Recognition of a helical surface on SPG_1313 by an antibody Fv

A helical surface that mixes hydrocarbon side chains with glutamines and charged groups poses a problem of solvation. A binder must cover the nonpolar patches without leaving nearby polar groups deprived of both water and a partner. The UPF0342 protein SPG_1313 of Streptococcus pneumoniae serotype 19F presents such a surface to an antibody Fv.

Target sequence: MSNIYDSANELSRGLRGLPEYKAVKAAKDAIAADAEASKIFTEYLAFQEEIQKLAQTGQMPDASFQAKMEGFGKQIQGNSLLSEFFTKQQQLAIYLSDIEKIVFEPVSELLK

Starting Fv: VH: EVTLKESGPALVKPTQTLTLTCTFSGFSLSGSHVWVGWIRQPPGKALEWLANIFLIDLKAYNPSLKNRLTISKDTSKNQVVLTMTNMDPVDTATYYCARIDIILDEVWGQGTMVTVSS VL: DIQMTQSPSSLSASVGDRVTITCLASEDIHKILAWYQQKPGKAPKLLIYAADYLESGVPSRFSGSGSGTDYTLTISSLQPEDFATYYCQQDDISSSTFGGGTKVEIK

Here is the predicted structure of the unmutated complex.
């Protein structure tokens, strides 16, 4: 009888084998090989930390912050390597959301 | 591939509370570059923004309606819920949900008609 | 609360005409403005975002311009399928306002 940690590790290994996971990894590798895409990607990842701080403070973005968000959106949409990465990431996120529902269903049943 | 579907009652009596649910398919609500909004349109009239929800629990409401509106997100059900209290015949409208994204395409539901009458 | 004044409320034009629709914001909205097309019985369709960026799949005859309080949607050569109502939206995540709409009728 395997323990819950062995099952979790097996799930983790399975995720690495998914076509959706491999597609995201390939897209990320392509970004890493391109200097312009890498620079934008690194800046956007740092900006995502600023976005997450909004949740911690409970404040909606102001107009200047939204303009910065939209500026990253324009740069990402204008770069085919970045666009591909975010499209593939969304496909993986759907799969992960489905797995999350399965894993946490027992807890949801307790909370009703 | 991404779809949104509004669901709720087609008919509501004055003073009752309306609860509308937006259910997402082909998209996870866990993203940090997306928000979900509710918009309504009375028959033959202009679009009116009602509320937005961003990230985990950042919410904004139309100031003229904010005392009547509550928006919430249930990521486990892939749903966003709007509650509107004290309904009146002037609230008769088609209600839309929309996913707005700074990176991905914007997607709207087909809308659900809500009639408020005694 | 930001007011969006959209004009004209309706217009009639012939196929091939250049059509211009305007939105005036009650204060500077920093190009956080979208334009939508809506046909009867359908949900709105995004045409233009950030004042002047064309949404994917939207014909190039549509364009947006403006800054500050004054914004414009232009259809360079009106086509029969452009019969619709058009809305501007100040699209701030924390507070949003639609204009009153412009109904475009084809002669």
């Amino acid at each position: 009888m395997s323990n819950i940690y062995d099952s979790a590790n097996e799930l983790s290994r399975g995720l690495r084998g998914l076509p959706e996971y491999k597609a995201v990894k390939a897209a990320k590798d392509a970004i890493a090989a391109d200097a312009e895409a890498s620079k934008i990607f690194t800046e956007y990842l740092a900006f995502q930390e600023e976005i997450q701080k909004l949740a911690q403070t409970g404040q909606m973005p102001d107009a200047s912050f939204q303009a910065k968000m939209e500026g990253f959106g324009k740069q990402i949409q204008g770069n085919s390597l970045l666009s591909e990465f975010f499209t593939k990431q969304q496909q993986l996120a759907i799969y992960l959301s489905d797995i999350e529902k399965i894993v946490f269903e027992p807890v949801s049943e307790l909370l009703k | 591939e991404v779809t949104l579907k509004e669901s709720g009652p087609a008919l509501v009596k004055p003073t009752q509370t309306l609860t509308l649910t937006c259910t997402f398919s082909g998209f996870s609500l866990s993203g940090s570059h997306v928000w979900v909004g509710w918009i309504r349109q009375p028959p033959g009239k202009a679009l009116e923004w009602l509320a937005n929800i961003f990230l985990i629990d950042l919410k904004a409401y139309n100031p003229s309606l904010k005392n009547r509106l509550t928006i919430s997100k249930d990521t486990s059900k892939n749903q966003v819920v709007l509650t509107m209290t004290n309904m009146d015949p002037v609230d008769t409208a088609t209600y839309y949900c929309a996913r707005i994204d700074i990176i991905l395409d914007e997607v709207w539901g087909q809308g659900t008609m809500v009639t408020v009458s005694s | 609360d930001i007011q969006m004044t959209q004009s004209p409320s309706s217009l009639s034009a012939s196929v091939g005409d250049r059509v211009t629709i305007t939105c005036l914001a009650s204060e500077d909205i920093h190009k956080i403005l979208a334009w939508y097309q809506q046909k009867p019985g359908k949900a709105p369709k995004l045409l233009i975002y950030a004042a002047d960026y064309l949404e994917s799949g939207v014909p190039s005859r549509f364009s947006g311009s403006g800054s500050g309080t004054d914004y414009t949607l232009t259809i360079s050569s009106l086509q029969p399928e452009d019969f619709a109502t058009y809305y501007c939206q100040q699209d701030d995540i924390s507070s949003s306002t639609f204009g009153g709409g412009t109904k475009v009728e084809i002669k």

All structures and binding effects described here are computed, not measured. Numbering is sequential along each chain; antibody residues are marked heavy or light, and unmarked residues belong to the target.

The first candidate pairs heavy L55Y with light I32L. Heavy Leu55, in CDR-H2, rests against Ile51 and Ala55, and light Ile32, in CDR-L1, against Ala63 and Gln66. The pair is predicted to be roughly affinity-neutral, so the starting design remains the running best. The new leucine keeps the same partners, while the tyrosine gains a hydrogen bond to Gln48 as heavy Ser32 loses one, an exchange that may yield little.

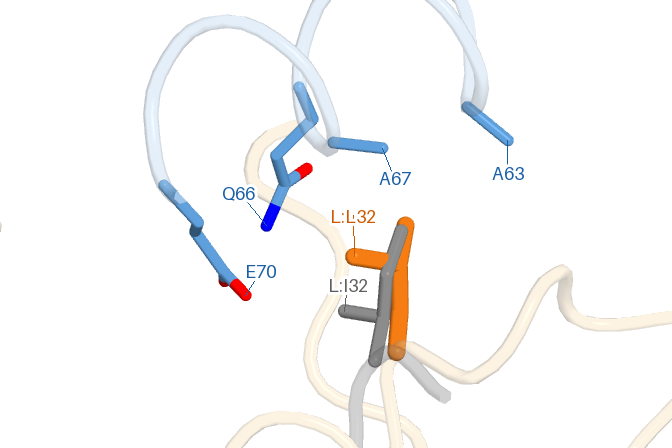
Light I32L beside Ala63, Gln66, Ala67 and Glu70, with the old side chain gray, the new one orange and the target residues blue. Each close-up shows one of several predicted models, with close polar atoms joined by dashes; only those that persist from model to model count as bonds in the text.

Light Y53F removes the hydroxyl from a CDR-L2 ring lying against Lys74. Predicted affinity rises, and the substitution is kept. The phenylalanine still meets Lys74, so the ring apparently suffices, and the hydroxyl may have carried a desolvation cost that no bond repaid.

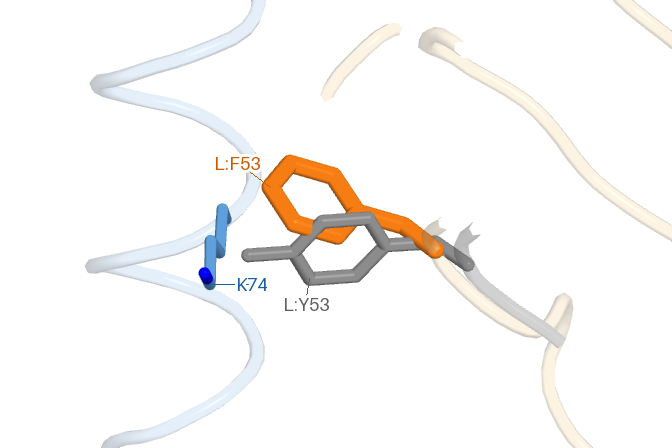
Light Y53F beside Lys74.

Heavy K59W places an indole in CDR-H2, where the lysine only grazes Met60. The modelled hold on the target becomes far looser, and the lysine stays. No reliable bound structure emerges, so crowding by the ring and loss of the charge remain conjectures.

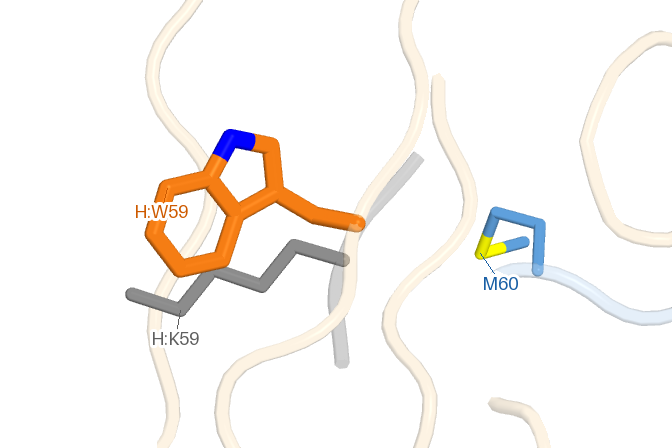
Heavy K59W near Met60.

Heavy F54I alters a CDR-H2 residue seated among Ile51, Met60, Pro61 and Met69. The predicted consequence for complex formation is a large loss, and the candidate is set aside. Its binding geometry is uncertain, but a smaller, branched side chain probably cannot span the nonpolar patch that the ring covers.

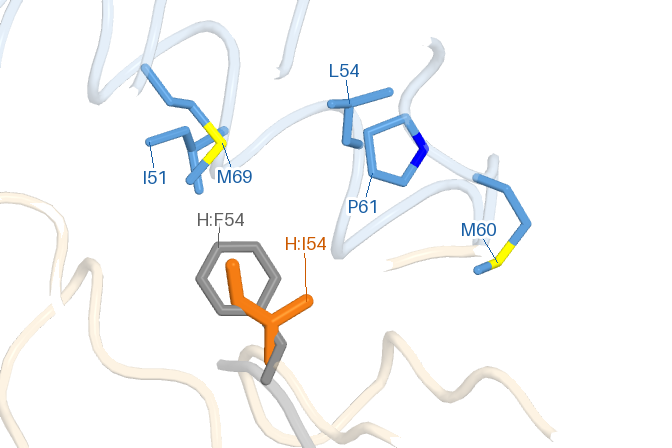
Heavy F54I with Ile51, Leu54, Met60, Pro61 and Met69.

Light K31E/D92L changes two marginal contacts: the CDR-L1 lysine brushes Glu70, and the CDR-L3 aspartate brushes Pro61, Ala63 and Gln66. Carrying both substitutions, the Fv is predicted to bind more strongly than the running best, which it replaces. The leucine settles against Ala63 and Gln66, the glutamate stays peripheral, and light Asp52 gains a salt bridge to Lys74. Replacing a carboxylate with hydrocarbon beside Ala63 plausibly helps, although the two effects are not separated.

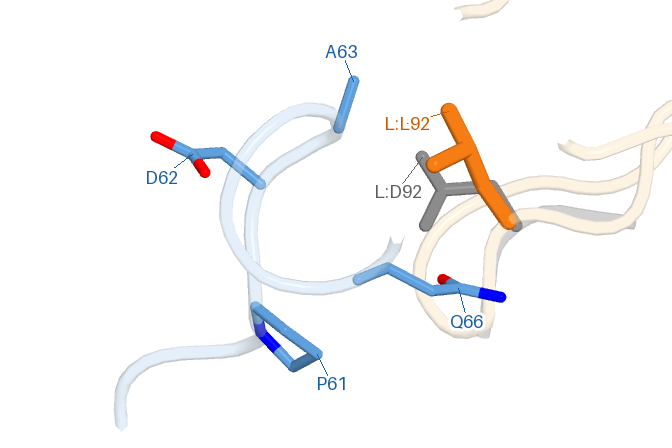
Light D92L with Pro61, Asp62, Ala63 and Gln66.

Heavy L55I moves the branch point of the side chain touching Ile51 and Ala55. If it is introduced, binding is expected to weaken, so the leucine is retained. The isoleucine keeps both partners and adds Gln52, while heavy Arg99 loses a hydrogen bond to Gln90. Branching next to the backbone, which neither leucine nor tyrosine has, may shift how the loop sits.

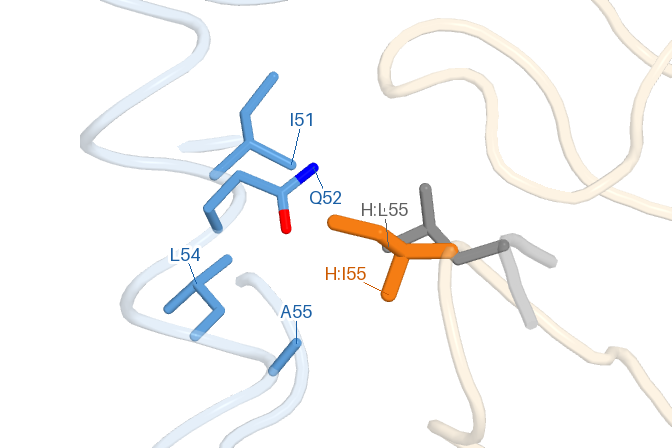
Heavy L55I with Ile51, Gln52, Leu54 and Ala55.

The next candidate combines heavy L104E with light A50N/L92M. Heavy Leu104, in CDR-H3, lies on Phe86 and Gln90; light Ala50 touches Glu70 and makes a backbone hydrogen bond to Lys74; light Leu92 meets Ala63 and Gln66. Prediction classes the set as affinity-reducing, and it is dropped. The glutamate scarcely reaches the target, the asparagine touches Glu70 and Lys74 without the hydrogen bond, and the methionine keeps only Ala63. The salt bridge to Lys74 also disappears. A charge beside Phe86 is a likely liability, but any of the three could contribute.

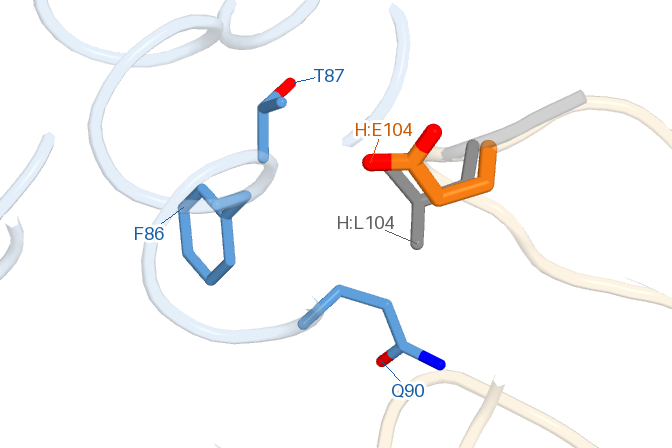
Heavy L104E with Phe86, Thr87 and Gln90.

Light D91L replaces a CDR-L3 aspartate that makes a backbone hydrogen bond to Gln66 and sits near the like charge of Glu70. Computed affinity falls steeply, and the aspartate stays. No dependable complex is obtained, and the contacts do not explain the loss. The carboxylate may help to shape its own loop, outweighing any repulsion.

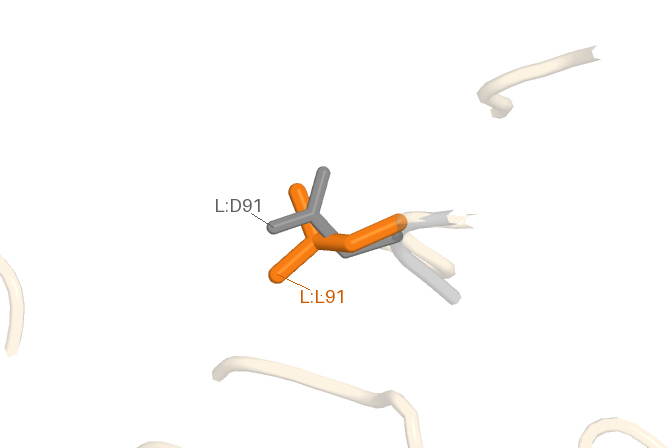
Light D91L, with no target residue near enough to draw.

Heavy S28L/V36L/I56M changes two CDR-H1 residues and one in CDR-H2, none in lasting contact with the target. The predicted hold is slightly tighter, and all three are carried forward. Only heavy Leu28 reaches the target, lying along Ala93, Ile94 and Ser97. This added nonpolar cover may account for the gain, though indirect effects of the other two cannot be excluded.

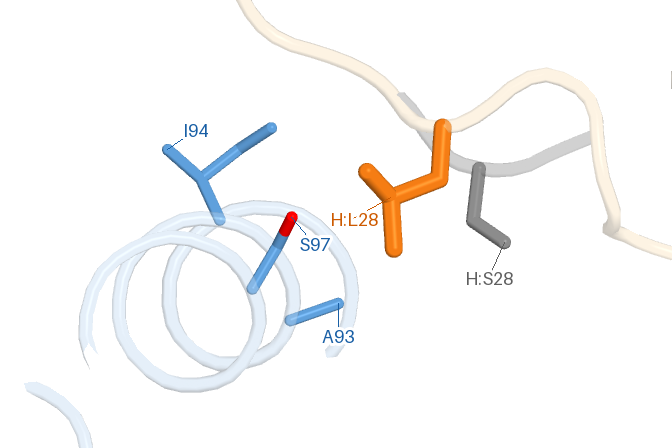
Heavy S28L with Ala93, Ile94 and Ser97.

Heavy G31S adds a small polar side chain at a CDR-H1 position that has no regular partner on the target. It makes essentially no difference to modelled complex formation and is not adopted. The serine likewise finds no partner, and small gains and losses elsewhere appear to balance.

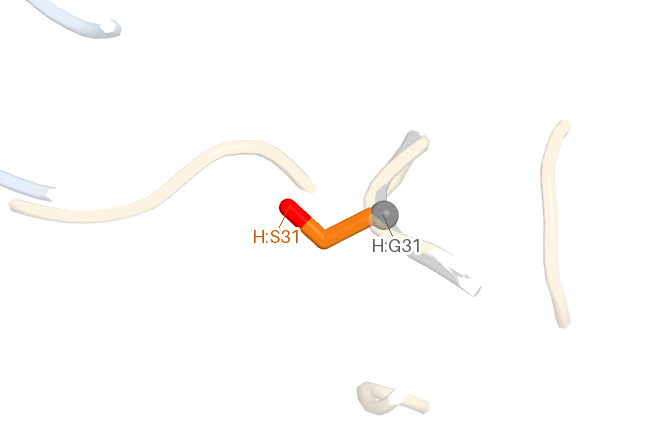
Heavy G31S, with no target residue within drawing range.

Heavy L104F puts an aromatic ring where leucine meets Phe86 and Gln90. The computed interaction is slightly stronger than that of the running best, and the ring is kept. It retains both partners and adds Thr87. The broader nonpolar face probably helps, with the benefit perhaps limited by lost hydrogen bonds from heavy Arg99 to Gln90 and from the heavy Ile103 backbone to Gln77.

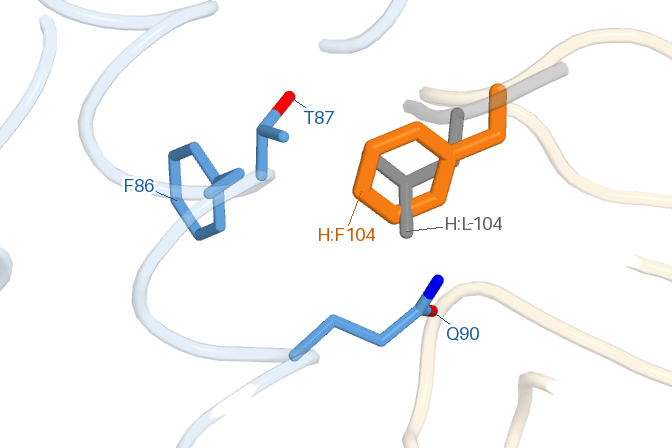
Heavy L104F with Phe86, Thr87 and Gln90.

Light F53W enlarges the ring resting on Lys74. With this substitution, binding is expected to stay about the same, and phenylalanine remains. The tryptophan extends to Gln77 and Gly78 and hydrogen-bonds to Gln77. That bond may merely repay the desolvation of its polar group, something the original tyrosine apparently could not do.

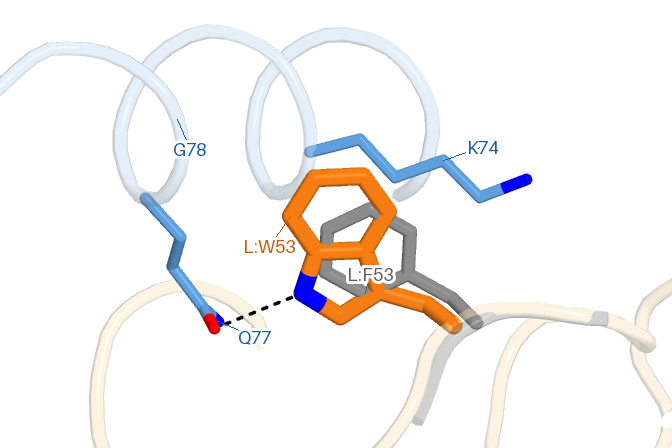
Light F53W with Lys74, Gln77 and Gly78.

Heavy I103V with light L92D shortens a CDR-H3 side chain lying on Ile76 and Phe86 and restores aspartate where leucine touches Ala63. The combination is predicted to be strongly affinity-reducing and is discarded. The valine keeps both partners and makes a backbone hydrogen bond to Gln77, whereas the aspartate only skims Pro61 and Gln66. This points toward the light-chain substitution without isolating it.

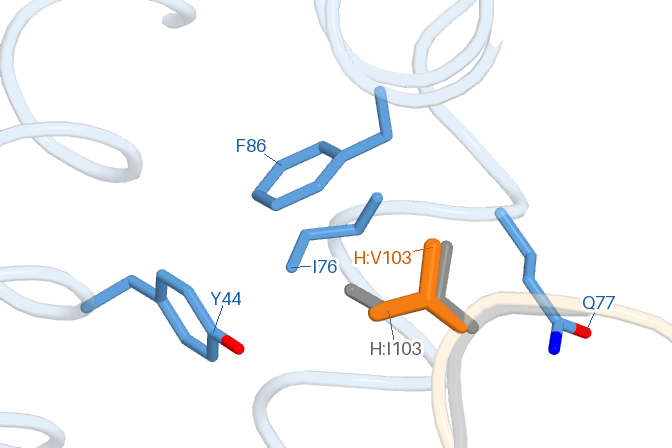
Heavy I103V with Tyr44, Ile76, Gln77 and Phe86.

Heavy F104T exchanges the ring covering Phe86, Thr87 and Gln90 for a short, hydroxyl-bearing side chain. Predicted affinity goes down, and the running best stands. The threonine leaves that patch and makes only glancing contact with Gln77. Together with the leucine and glutamate variants, this suggests that the position needs nonpolar bulk.

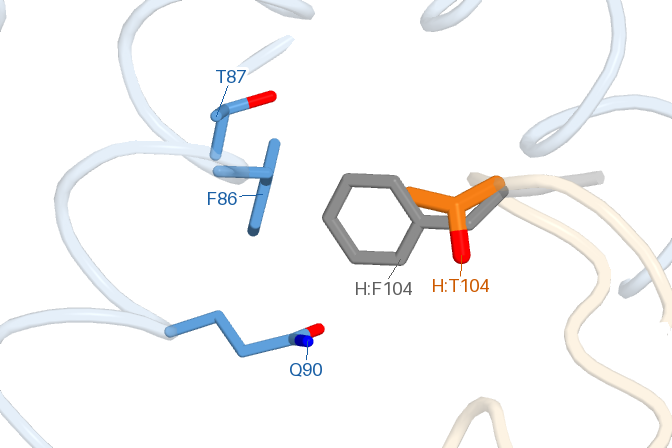
Heavy F104T with Phe86, Thr87 and Gln90.

Heavy I103V/F104L with light L92D changes the isoleucine on Ile76 and Phe86, the ring on Phe86, Thr87 and Gln90, and the leucine on Ala63. The computed result is a large loss in complex formation, and none is retained. The valine holds its partners, heavy Leu104 gives up Thr87, and the aspartate again hardly engages. Its charge may be poorly accommodated near light Glu31 and light Asp91.

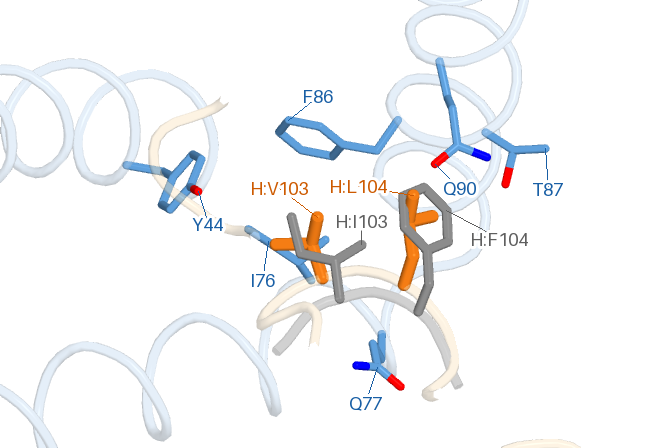
Heavy I103V/F104L with Tyr44, Ile76, Gln77, Phe86, Thr87 and Gln90.

Heavy L28S/I103V/F104L makes the same two changes around Phe86 and removes the leucine lying along Ala93, Ile94 and Ser97. The predicted interaction is weaker than that of the running best, which is unchanged. The serine merely brushes Ala93, the valine keeps its partners, and heavy Leu104 again misses Thr87. Because this loss is milder than the preceding one, leucine seems to matter more at light 92 than at heavy 28.

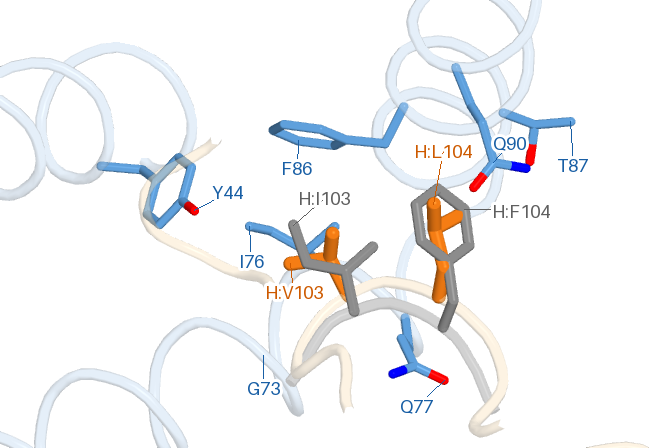
Heavy I103V/F104L with Tyr44, Gly73, Ile76, Gln77, Phe86, Thr87 and Gln90.

The best design overall carries heavy S28L/V36L/I56M/L104F and light K31E/Y53F/D92L. It is predicted to bind far better than the starting Fv, and its interface is modelled with confidence.

Final Fv: VH: EVTLKESGPALVKPTQTLTLTCTFSGFLLSGSHVWLGWIRQPPGKALEWLANIFLMDLKAYNPSLKNRLTISKDTSKNQVVLTMTNMDPVDTATYYCARIDIIFDEVWGQGTMVTVSS VL: DIQMTQSPSSLSASVGDRVTITCLASEDIHEILAWYQQKPGKAPKLLIYAADFLESGVPSRFSGSGSGTDYTLTISSLQPEDFATYYCQQDLISSSTFGGGTKVEIK

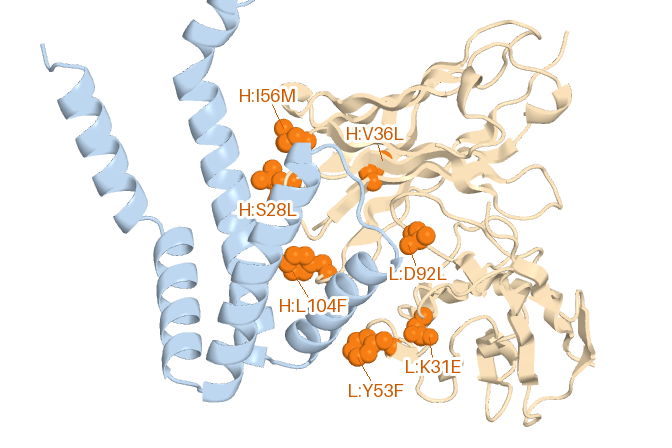
The whole final complex, with the target pale blue, the Fv pale orange and side chains that differ from the start as orange spheres.

The predictions favor aromatic cover on two nonpolar patches. Heavy Phe54 spans Ile51, Met60, Pro61 and Met69, flanked by heavy Leu58 and light Ile93, while heavy Phe104 joins heavy Ile103 on Phe86. Around these, they favor phenylalanine or tryptophan at light 53 and, on the evidence of combined substitutions, leucine at light 92 and more tentatively at heavy 28. Hydrogen bonds to Gln48, Gln66, Gln77 and Gln90, many through the backbone, complete the modelled interface.

The predictions argue against isoleucine at heavy 54 or 55, tryptophan at heavy 59, a small polar or charged residue at heavy 104, and leucine in place of light Asp91. Hydrocarbon appears to help where its shape fits an uncovered part of the target, but neither added contacts nor removal of an apparent charge conflict ensures better predicted binding.